# Shaping a nanobody against a DUF4440 domain-containing protein

How can a nanobody cover exposed tryptophans and aliphatic side chains without stranding the polar groups among them? This site on a DUF4440 domain-containing protein from Pseudomonadota posed that problem, mixing nonpolar surface with glutamines, aspartates and open loop backbone.

Target sequence: MLLLLLVPAWAWAQTPAALEQADAAWNQLRLHGDAKALAPLLADDWLLTHSDGRVQHKADYLQELATRQRRNTRIDNEDVQVRLHGDTAVITGTSVQAAVSDGKPWQGRFRFTRVWLLRDGQWQMLASHSSRLAETAP

Starting nanobody sequence: EVQLVESGGGLVQPGGSLRLSCAASGGNSNLGTIGWFRQAPGKEREFVAAIQVLLGLTAYADSVKGRFTISADNSKNTAYLQMNSLKPEDTAVYYCAKQRTRRSADWGQGTLVTVSS

Computed backbone of the complex, before any changes:
């Protein structure tokens, strides 16, 4: 029987770089509207709080992407930082987005906080919250 | 209950190739993070390679980079280690492990690889 002690090699799987790549995957998949590939990256109890306060759950968000009701044309992250606390990661940053929703184009800068959990050896996003940043004069 | 079964070990000449398999059964339907470790006689168990299946992230020990490739097939709930250009110093019992937490894993019983002319 092997001892159930930590093996140092597992540290690579929980580095800030691995979480930055997870956040990048979240952005690329929703940029391309790939709801099927995005589903396993989100926890079953995932939720999104939009900048206007609307709360959206996993099933509704994925359906919105799959039907192209929301179609992102730009998602660029700035100032992304990862904070690891055990099996929890908090990722913050600024998301510069442009999209067309129900035929209406929009764009904005949003400061986000996203929470990721390590469940059964897999990082999944549990929650995302965004606030719209004030526009600066052009 | 997760059970891991390694296979594919054997005797091979230097420069040869082997493919190890790690089949997971029981537990949930995802592989999560799978690692390969090895232990030669008289040495400590050492890291060989790992894959975080959902994200496609891989890592390798310096001693095997360029020669070994880790991969996974989620439809078969199986991870693989393709070992090419094998050397006598690769001789070891190879173990697969499935990560549970940051500090714990489920382990297989191991498969012996012997590289000798």
């Amino acid at each position: 029987m092997l001892l159930l002690l930590l093996v140092p090699a597992w540290a690579w799987a929980q580095t800030p770089a691995a979480l930055e790549q997870a956040d990048a995957a979240w952005n690329q998949l929703r940029l391309h509207g790939d709801a099927k590939a995005l589903a396993p990256l989100l926890a079953d109890d995932w939720l999104l709080t939009h900048s206007d306060g609307r709360v959206q759950h996993k099933a509704d968000y994925l359906q919105e992407l799959a039907t192209r009701q929301r179609r992102n044309t730009r998602i660029d992250n700035e100032d992304v930082q990862v904070r690891l606390h055990g099996d929890t990661a908090v990722i913050t940053g600024t998301s510069v987005q442009a999209a067309v929703s129900d035929g209406k184009p929009w764009q904005g800068r949003f400061r986000f906080t996203r929470v990721w959990l390590l469940r059964d050896g897999q990082w999944q996003m549990l929650a995302s919250h965004s606030s719209r940043l004030a526009e600066t004069a052009p | 209950e997760v059970q891991l079964v390694e296979s594919g070990g054997g005797l091979v000449q230097p420069g040869g190739s082997l493919r190890l398999s790690c089949a997971a059964s029981g537990g949930n339907s995802n592989l999560g993070t799978i690692g390969w470790f090895r232990q030669a006689p008289g040495k400590e168990r050492e890291f060989v390679a790992a894959i975080q299946v959902l994200l496609g992230l891989t890592a390798y020990a310096d001693s095997v980079k360029g020669r070994f490739t880790i991969s996974a097939d989620n439809s078969k709930n199986t991870a693989y280690l393709q070992m090419n250009s094998l050397k006598p110093e690769d001789t070891a019992v190879y173990y697969c492990a499935k990560q549970r937490t940051r500090r714990s894993a489920d382990w297989g019983q191991g498969t012996l690889v012997t590289v000798s002319s």

All structures were modelled, and each mutation's effect was inferred from the computed interface rather than measured.

At the start, the binder's CDR2 loop lay against a helical patch that included target Ala18, Gln21, Ala22, Pro40 and Leu41. CDR1 and CDR3 hydrogen-bonded to the target loop carrying Asp120 and Gly121, while framework and CDR residues gathered around target Trp10 and Trp12. Each variant was compared with the parent sequence, meaning the best design up to that point.

## 1. Position 32

Aspartate in place of Gly32 in CDR1 was predicted to impair binding. The glycine had lightly touched target Asp120, Gly121 and Gln122, whereas the variant could not be placed reliably. Crowding or repulsion from target Asp120 may have contributed.

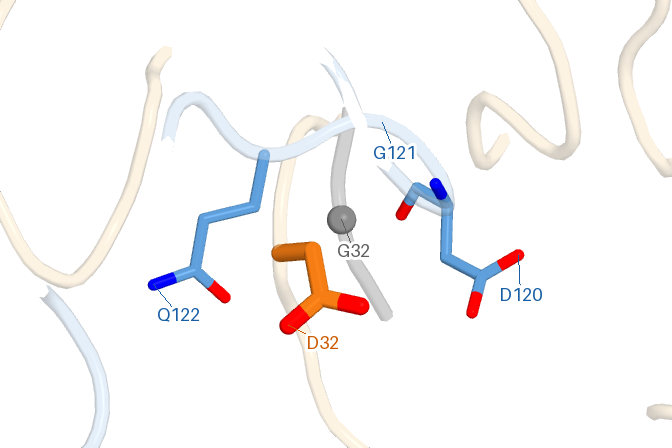
Aspartate in place of Gly32 near target Asp120, Gly121 and Gln122, with the old residue gray, the new one orange and the target blue. Each close-up shows one of several predicted models, with close polar atoms joined by dashes; the discussion ignores those that don't recur across predictions.

## 2. Positions 52 and 97

Methionine in place of Gln52, with valine in place of Ala97, was favored by the calculation. In CDR2, glutamine had only grazed target Trp12 and Trp123, but methionine packed against both and against target Ala13. Position 97 in CDR3 stayed against target Trp10. A flexible nonpolar chain plausibly suited the indole rings, although neither mutation was tested alone. Both entered the parent sequence.

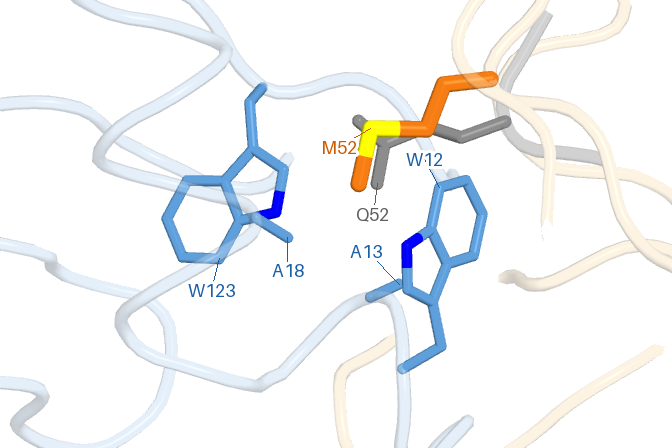
Methionine in place of Gln52, with target Trp12, Ala13 and Trp123.

## 3. Positions 57 and 98

Threonine in place of Leu57 and methionine in place of Lys98 were together predicted to be strongly deleterious. The CDR2 leucine had rested on target Trp12 and Gln21, and the CDR3 lysine had formed a salt bridge with target Asp120. No dependable complex emerged, perhaps because nonpolar reach and a charge pair were removed at once.

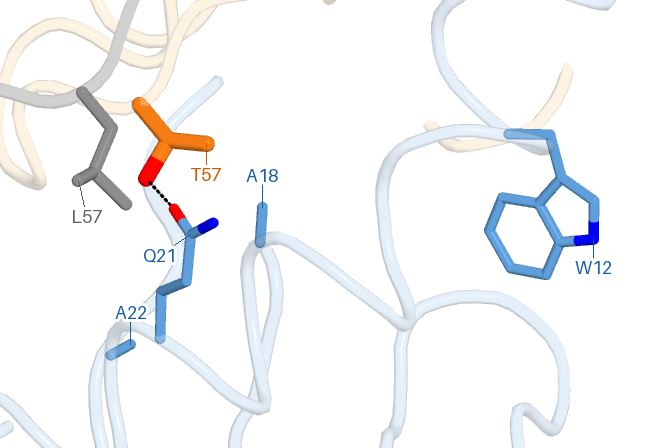
Threonine in place of Leu57, with target Trp12, Ala18, Gln21 and Ala22.

## 4. Position 32

Serine in place of Gly32 was disfavored by the calculation. Serine packed against target Gly121, but the salt bridge from binder Lys98 to target Asp120 disappeared. Taken with the aspartate result, this suggested that the position needed glycine's small size or backbone freedom.

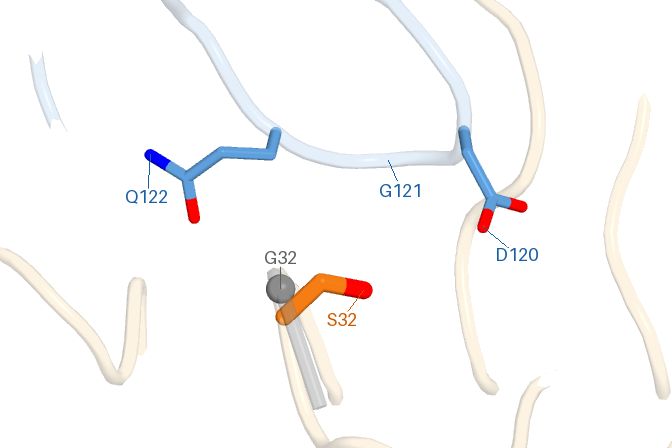
Serine in place of Gly32, with target Asp120, Gly121 and Gln122.

## 5. Positions 54 and 57

Tyrosine in place of Leu54, with histidine in place of Leu57, was predicted to impair binding greatly. Leu54 had contacted target Pro40 and Gln122, and Leu57 target Trp12 and Gln21. The variant's placement was uncertain. Flat, partly polar rings may have fitted these surfaces less well than aliphatic chains.

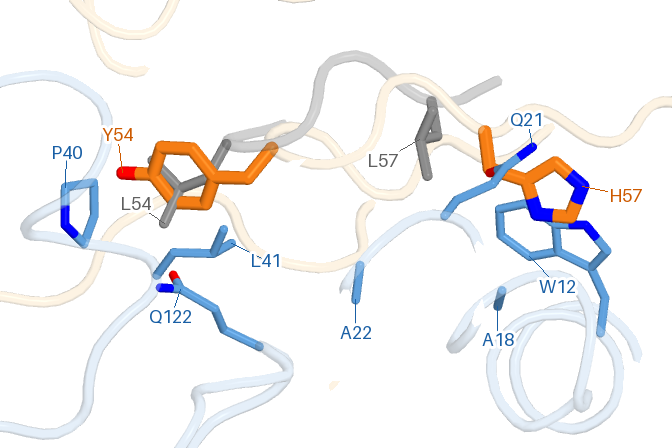
Tyrosine in place of Leu54 and histidine in place of Leu57, with target Trp12, Gln21, Pro40 and Gln122.

## 6. Position 97

Leucine in place of Val97 was predicted to be neutral. Valine had packed against target Trp10, while leucine found no lasting partner. Binder Asn28 also lost its hydrogen bond to target Asp120, and binder Gln99 its packing on target Gly121. The contacts did not explain why these losses cost so little. The parent sequence kept valine.

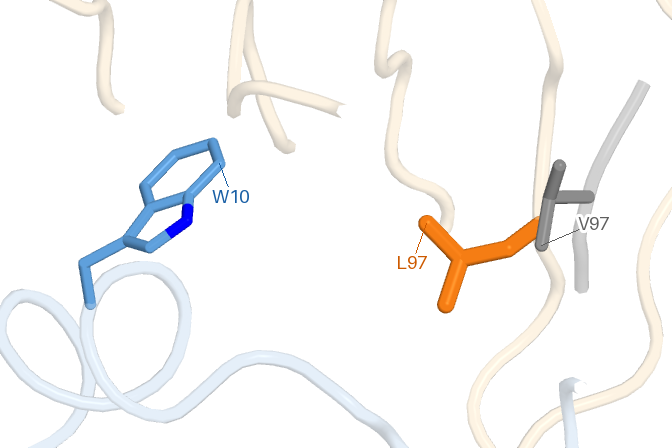
Leucine in place of Val97, with target Trp10.

## 7. Positions 32, 50, 57 and 100

This variant combined alanine in place of Gly32, threonine in place of Ala50, isoleucine in place of Leu57 and phenylalanine in place of Arg100. The calculation strongly disfavored it. Binder Ala50 and Leu57 had both met target Trp12, and Arg100 had shared a backbone hydrogen bond with target Gly121. With no trustworthy arrangement to inspect, the cause remained open, although earlier variants made the loss of Gly32 a suspect.

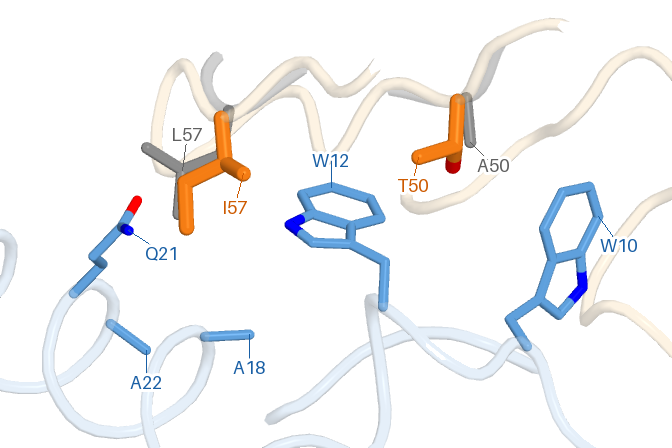
Isoleucine in place of Leu57 and threonine in place of Ala50, laid onto the earlier design's pose, with target Trp10, Trp12, Ala18, Gln21 and Ala22.

## 8. Positions 33 and 101

Aspartate in place of Thr33 and asparagine in place of Thr101 were predicted to be deleterious. Position 33 kept its backbone-to-backbone hydrogen bond with target Gly121 but lost the one made by the threonine hydroxyl. Position 101 still only brushed target Asp87 and Leu118. Binder Asn28 and Lys98 also let go of target Asp120. A carboxylate cannot replace a hydroxyl as a donor, which may have loosened the hold on this loop.

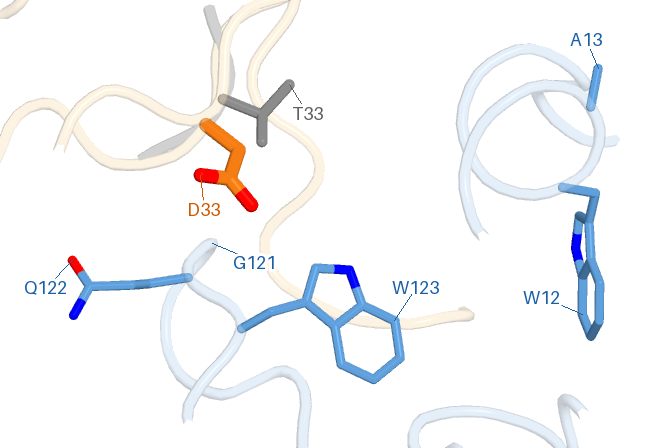
Aspartate in place of Thr33, with target Trp12, Gly121, Gln122 and Trp123.

## 9. Position 102

Alanine in place of Arg102 in CDR3 was predicted to improve binding. Alanine gave up packing against target Gln14 but retained the contact with target Gly86 and the backbone hydrogen bond to target Asp87. No new contact explained the gain; possibly the long, charged arginine was costly to accommodate. The mutation was carried forward.

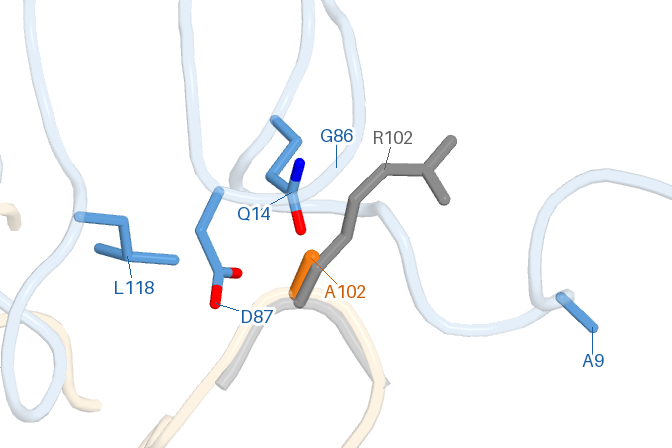
Alanine in place of Arg102, with target Gln14, Gly86 and Asp87.

## 10. Positions 57 and 103

Isoleucine in place of Leu57, with asparagine in place of Arg103, was predicted to be beneficial. Leucine had by now packed only against target Gln21, whereas isoleucine also reached target Ala18 and Ala22. Arg103 had skimmed target Pro8, and asparagine had no persistent contact.

The binder shifted, bringing its Met52 onto target Ala18 and its Leu55 onto target Ala25, while CDR3 gave up contacts with target Asp120 and Gly121. Better coverage of the helix's small nonpolar side chains may have outweighed those losses. Both mutations joined the parent sequence.

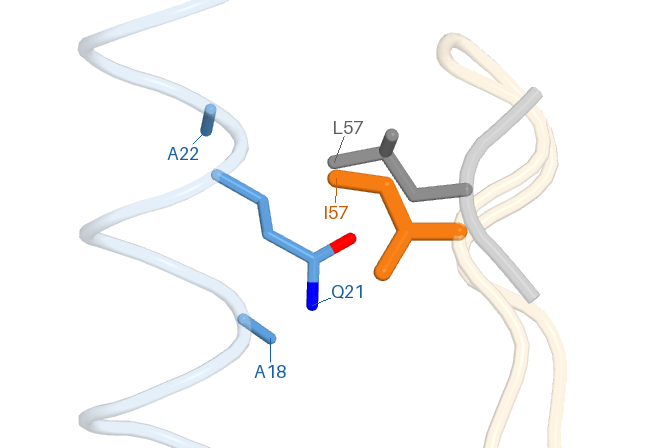
Isoleucine in place of Leu57, with target Ala18, Gln21 and Ala22.

## 11. Positions 35 and 102

Threonine in place of Gly35 and leucine in place of Ala102 were strongly disfavored by the calculation. Position 35 remained at the fringe of target Trp10, while position 102 traded packing on target Gly86 for packing and a backbone hydrogen bond with target Gln14. The binder moved, gaining contacts with target Trp12 but pulling its Leu55 off target Ala25 and its Ile57 off target Ala18. That retreat from the helix may have been the cost.

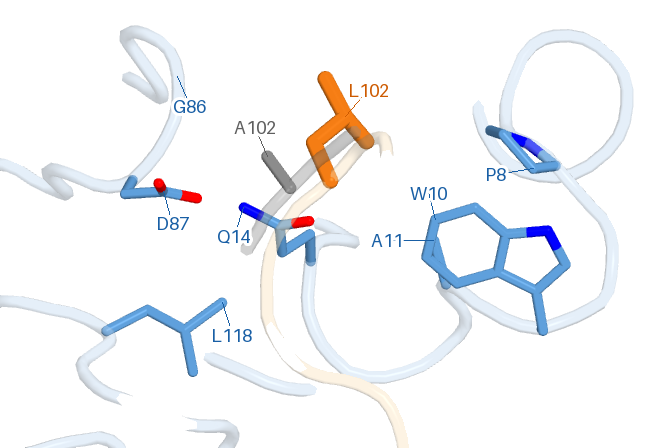
Leucine in place of Ala102, with target Trp10, Gln14, Gly86 and Asp87.

## 12. Positions 28 and 55

Threonine in place of Asn28, with isoleucine in place of Leu55, was predicted to impair binding. Threonine preserved the CDR1 hydrogen bond to target Asp120 and added packing there. Isoleucine held target Ala22 and Leu41 but missed target Ala25, suggesting that branching nearer the backbone fitted less well here. The pairing left that explanation unproven.

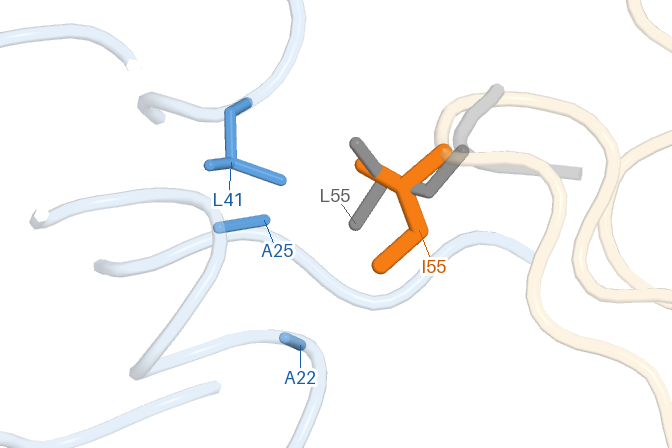
Isoleucine in place of Leu55, with target Ala22, Ala25 and Leu41.

## 13. Positions 34, 97, 100 and 102

This variant combined methionine in place of Ile34, alanine in place of Val97, lysine in place of Arg100 and glutamine in place of Ala102. It was predicted to improve binding.

Glutamine left target Gly86 but kept the backbone hydrogen bond to target Asp87. It also hydrogen-bonded to target Thr15 and the backbone of target Trp12, and packed against target Thr15 and Leu84. As the binder shifted, positions 34 and 97 moved from target Trp10 toward target Trp12, which binder Thr33 and Ser104 also engaged. Position 100 and the Thr33 side chain lost hydrogen bonds to target Gly121.

Enclosing the tryptophan while satisfying its backbone probably helped, but no single mutation could take the credit. All four were carried forward.

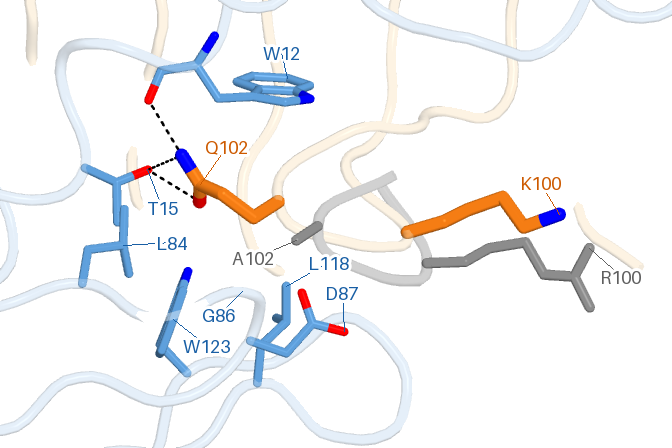
Glutamine in place of Ala102 and lysine in place of Arg100, with target Trp12, Thr15, Leu84, Asp87 and Leu118.

## 14. Positions 32, 54, 99 and 100

Glutamine in place of Gly32, isoleucine in place of Leu54, valine in place of Gln99 and tryptophan in place of Lys100 were predicted to be highly deleterious. Binder Gln99 had packed against target Trp12 and Leu118 and hydrogen-bonded to target Trp123, a bond that valine's side chain cannot make. That loss or the replacement of Gly32 could have mattered, but the modelled complex was too uncertain to tell.

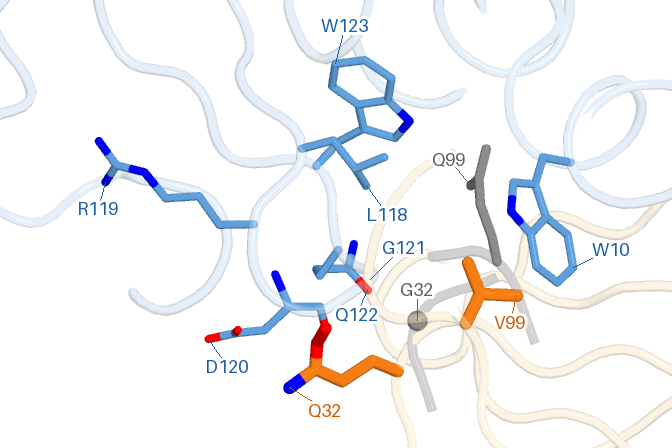
Valine in place of Gln99 and glutamine in place of Gly32, with target Leu118, Gly121, Gln122 and Trp123.

## 15. Positions 35, 52, 57 and 104

This variant carried tyrosine in place of Gly35, tryptophan in place of Met52, leucine in place of Ile57 and methionine in place of Ser104. It was heavily disfavored by the calculation, which found no convincing placement. Gly35 and Ser104 had bordered target Trp12, Met52 had met target Trp123, and Ile57 had covered the helix. Large new rings beside the target's tryptophans may have overcrowded the interface.

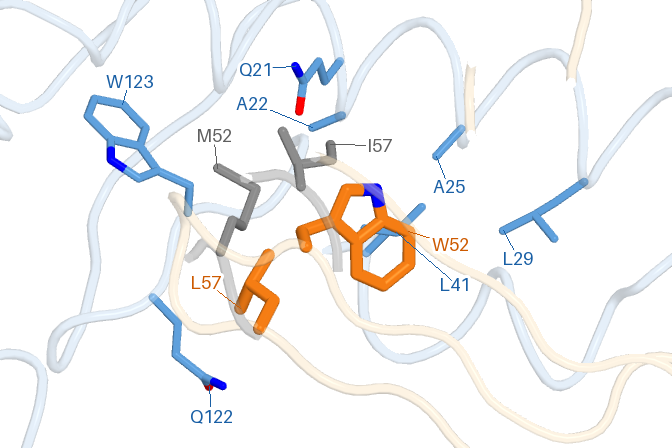
Tryptophan in place of Met52 and leucine in place of Ile57, with target Gln21, Ala22, Leu41 and Trp123.

## 16. Position 54

Phenylalanine in place of Leu54 was predicted to be deleterious. Both side chains packed against target Pro40 and Leu41, and binder Asn30 even gained a hydrogen bond to target Gln122. The contacts did not account for the result, though leucine may have matched the surface better than a rigid ring.

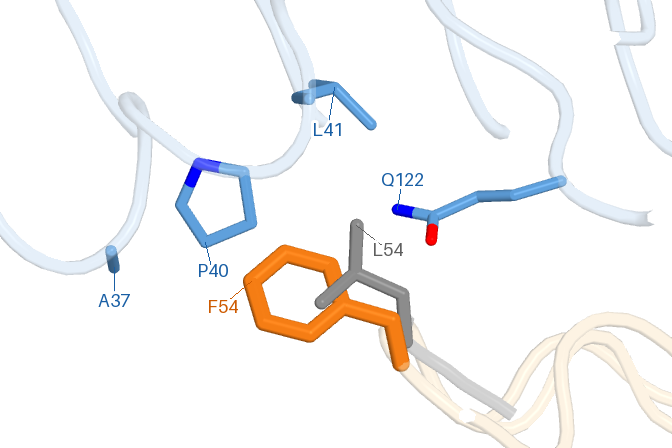
Phenylalanine in place of Leu54, with target Pro40, Leu41 and Gln122.

## 17. Positions 50, 52, 102 and 103

Leucine in place of Ala50, valine in place of Met52, tyrosine in place of Gln102 and isoleucine in place of Asn103 were predicted to impair binding severely. The binder's position was left unresolved. Plausible causes included added bulk where Ala50 had met target Trp12 and Gln14, shorter reach toward target Trp123, and loss of the amide that had bonded to target Trp12 and Thr15.

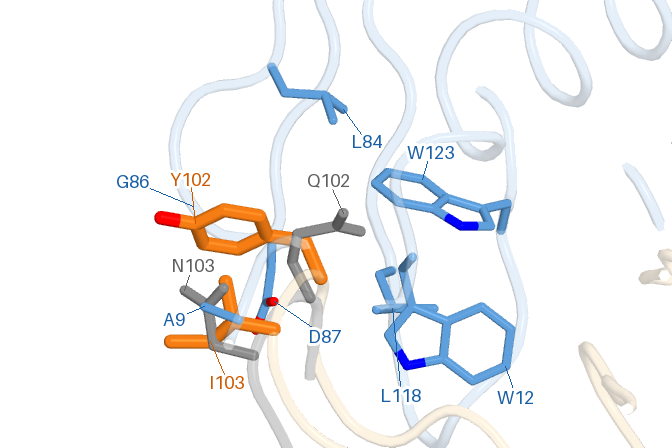
Tyrosine in place of Gln102 and isoleucine in place of Asn103, with target Trp12, Leu84, Gly86 and Asp87.

## 18. Positions 28, 56, 101 and 102

Threonine in place of Asn28, glutamate in place of Gly56, serine in place of Thr101 and arginine in place of Gln102 were disfavored by the calculation. Positions 28 and 56 made little or no contact, and serine lost threonine's packing against target Asp87. Arginine lay against target Leu84 and Gly86 but lacked glutamine's hydrogen bonds to target Trp12 and Thr15. Binder Ala97 and Ser104 also released that tryptophan, so a looser enclosure was a likely contributor.

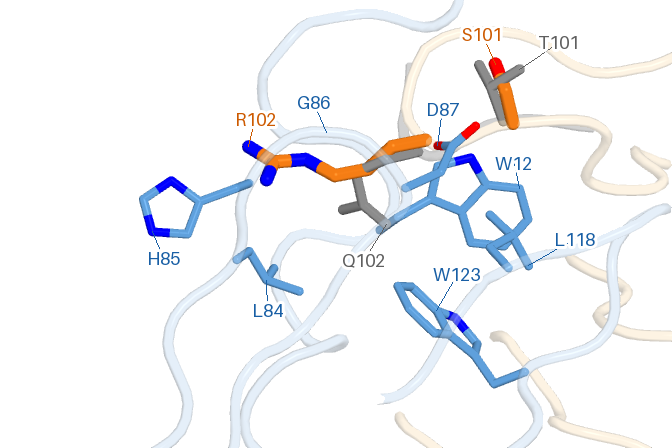
Arginine in place of Gln102 and serine in place of Thr101, with target Trp12, Leu84, Gly86 and Asp87.

## The resulting design and what the target wants

Variant 13 was the best design overall. It had a confidently modelled interface and was predicted to bind far better than the start, from which it differed by Met34, Met52, Ile57, Lys100, Gln102 and Asn103.

Final sequence: EVQLVESGGGLVQPGGSLRLSCAASGGNSNLGTMGWFRQAPGKEREFVAAIMVLLGITAYADSVKGRFTISADNSKNTAYLQMNSLKPEDTAVYYCAKQKTQNSADWGQGTLVTVSS

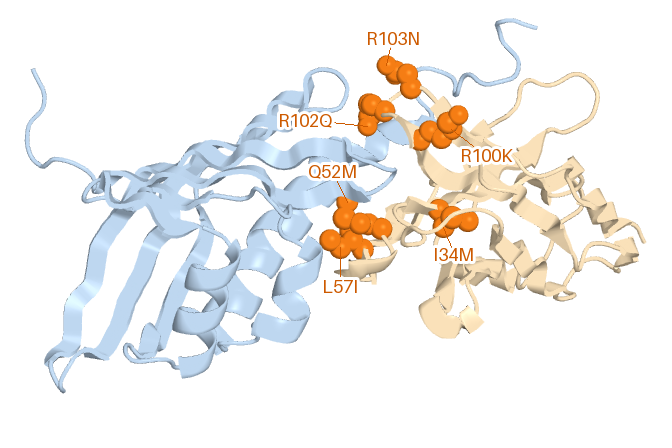
The final complex, with the target pale blue, the binder pale orange and side chains that differ from the start shown as orange spheres.

The predictions favored a nonpolar, non-aromatic CDR2 face: binder Met52 on target Trp123, Leu54 on target Pro40 and Leu41, and Leu55 and Ile57 along the helix from target Ala18 to Ala25. They also favored enclosing target Trp12 with binder Thr33, Phe37 and small alanines at positions 50, 97 and 105. Neutral amides served the nearby polar groups, with binder Gln99 bonding to target Trp123, and Gln102 to target Thr15 and the Trp12 backbone. Many of these preferences came from combined mutations and remained tentative for any one position.

The clearest things to avoid, each isolated by a single mutation, were aspartate or serine in place of Gly32, phenylalanine at position 54 and arginine at position 102. Overall, the predictions favored closely fitted aliphatic side chains on the helices, room for the target's tryptophan, and uncharged hydrogen-bonding partners at its edge.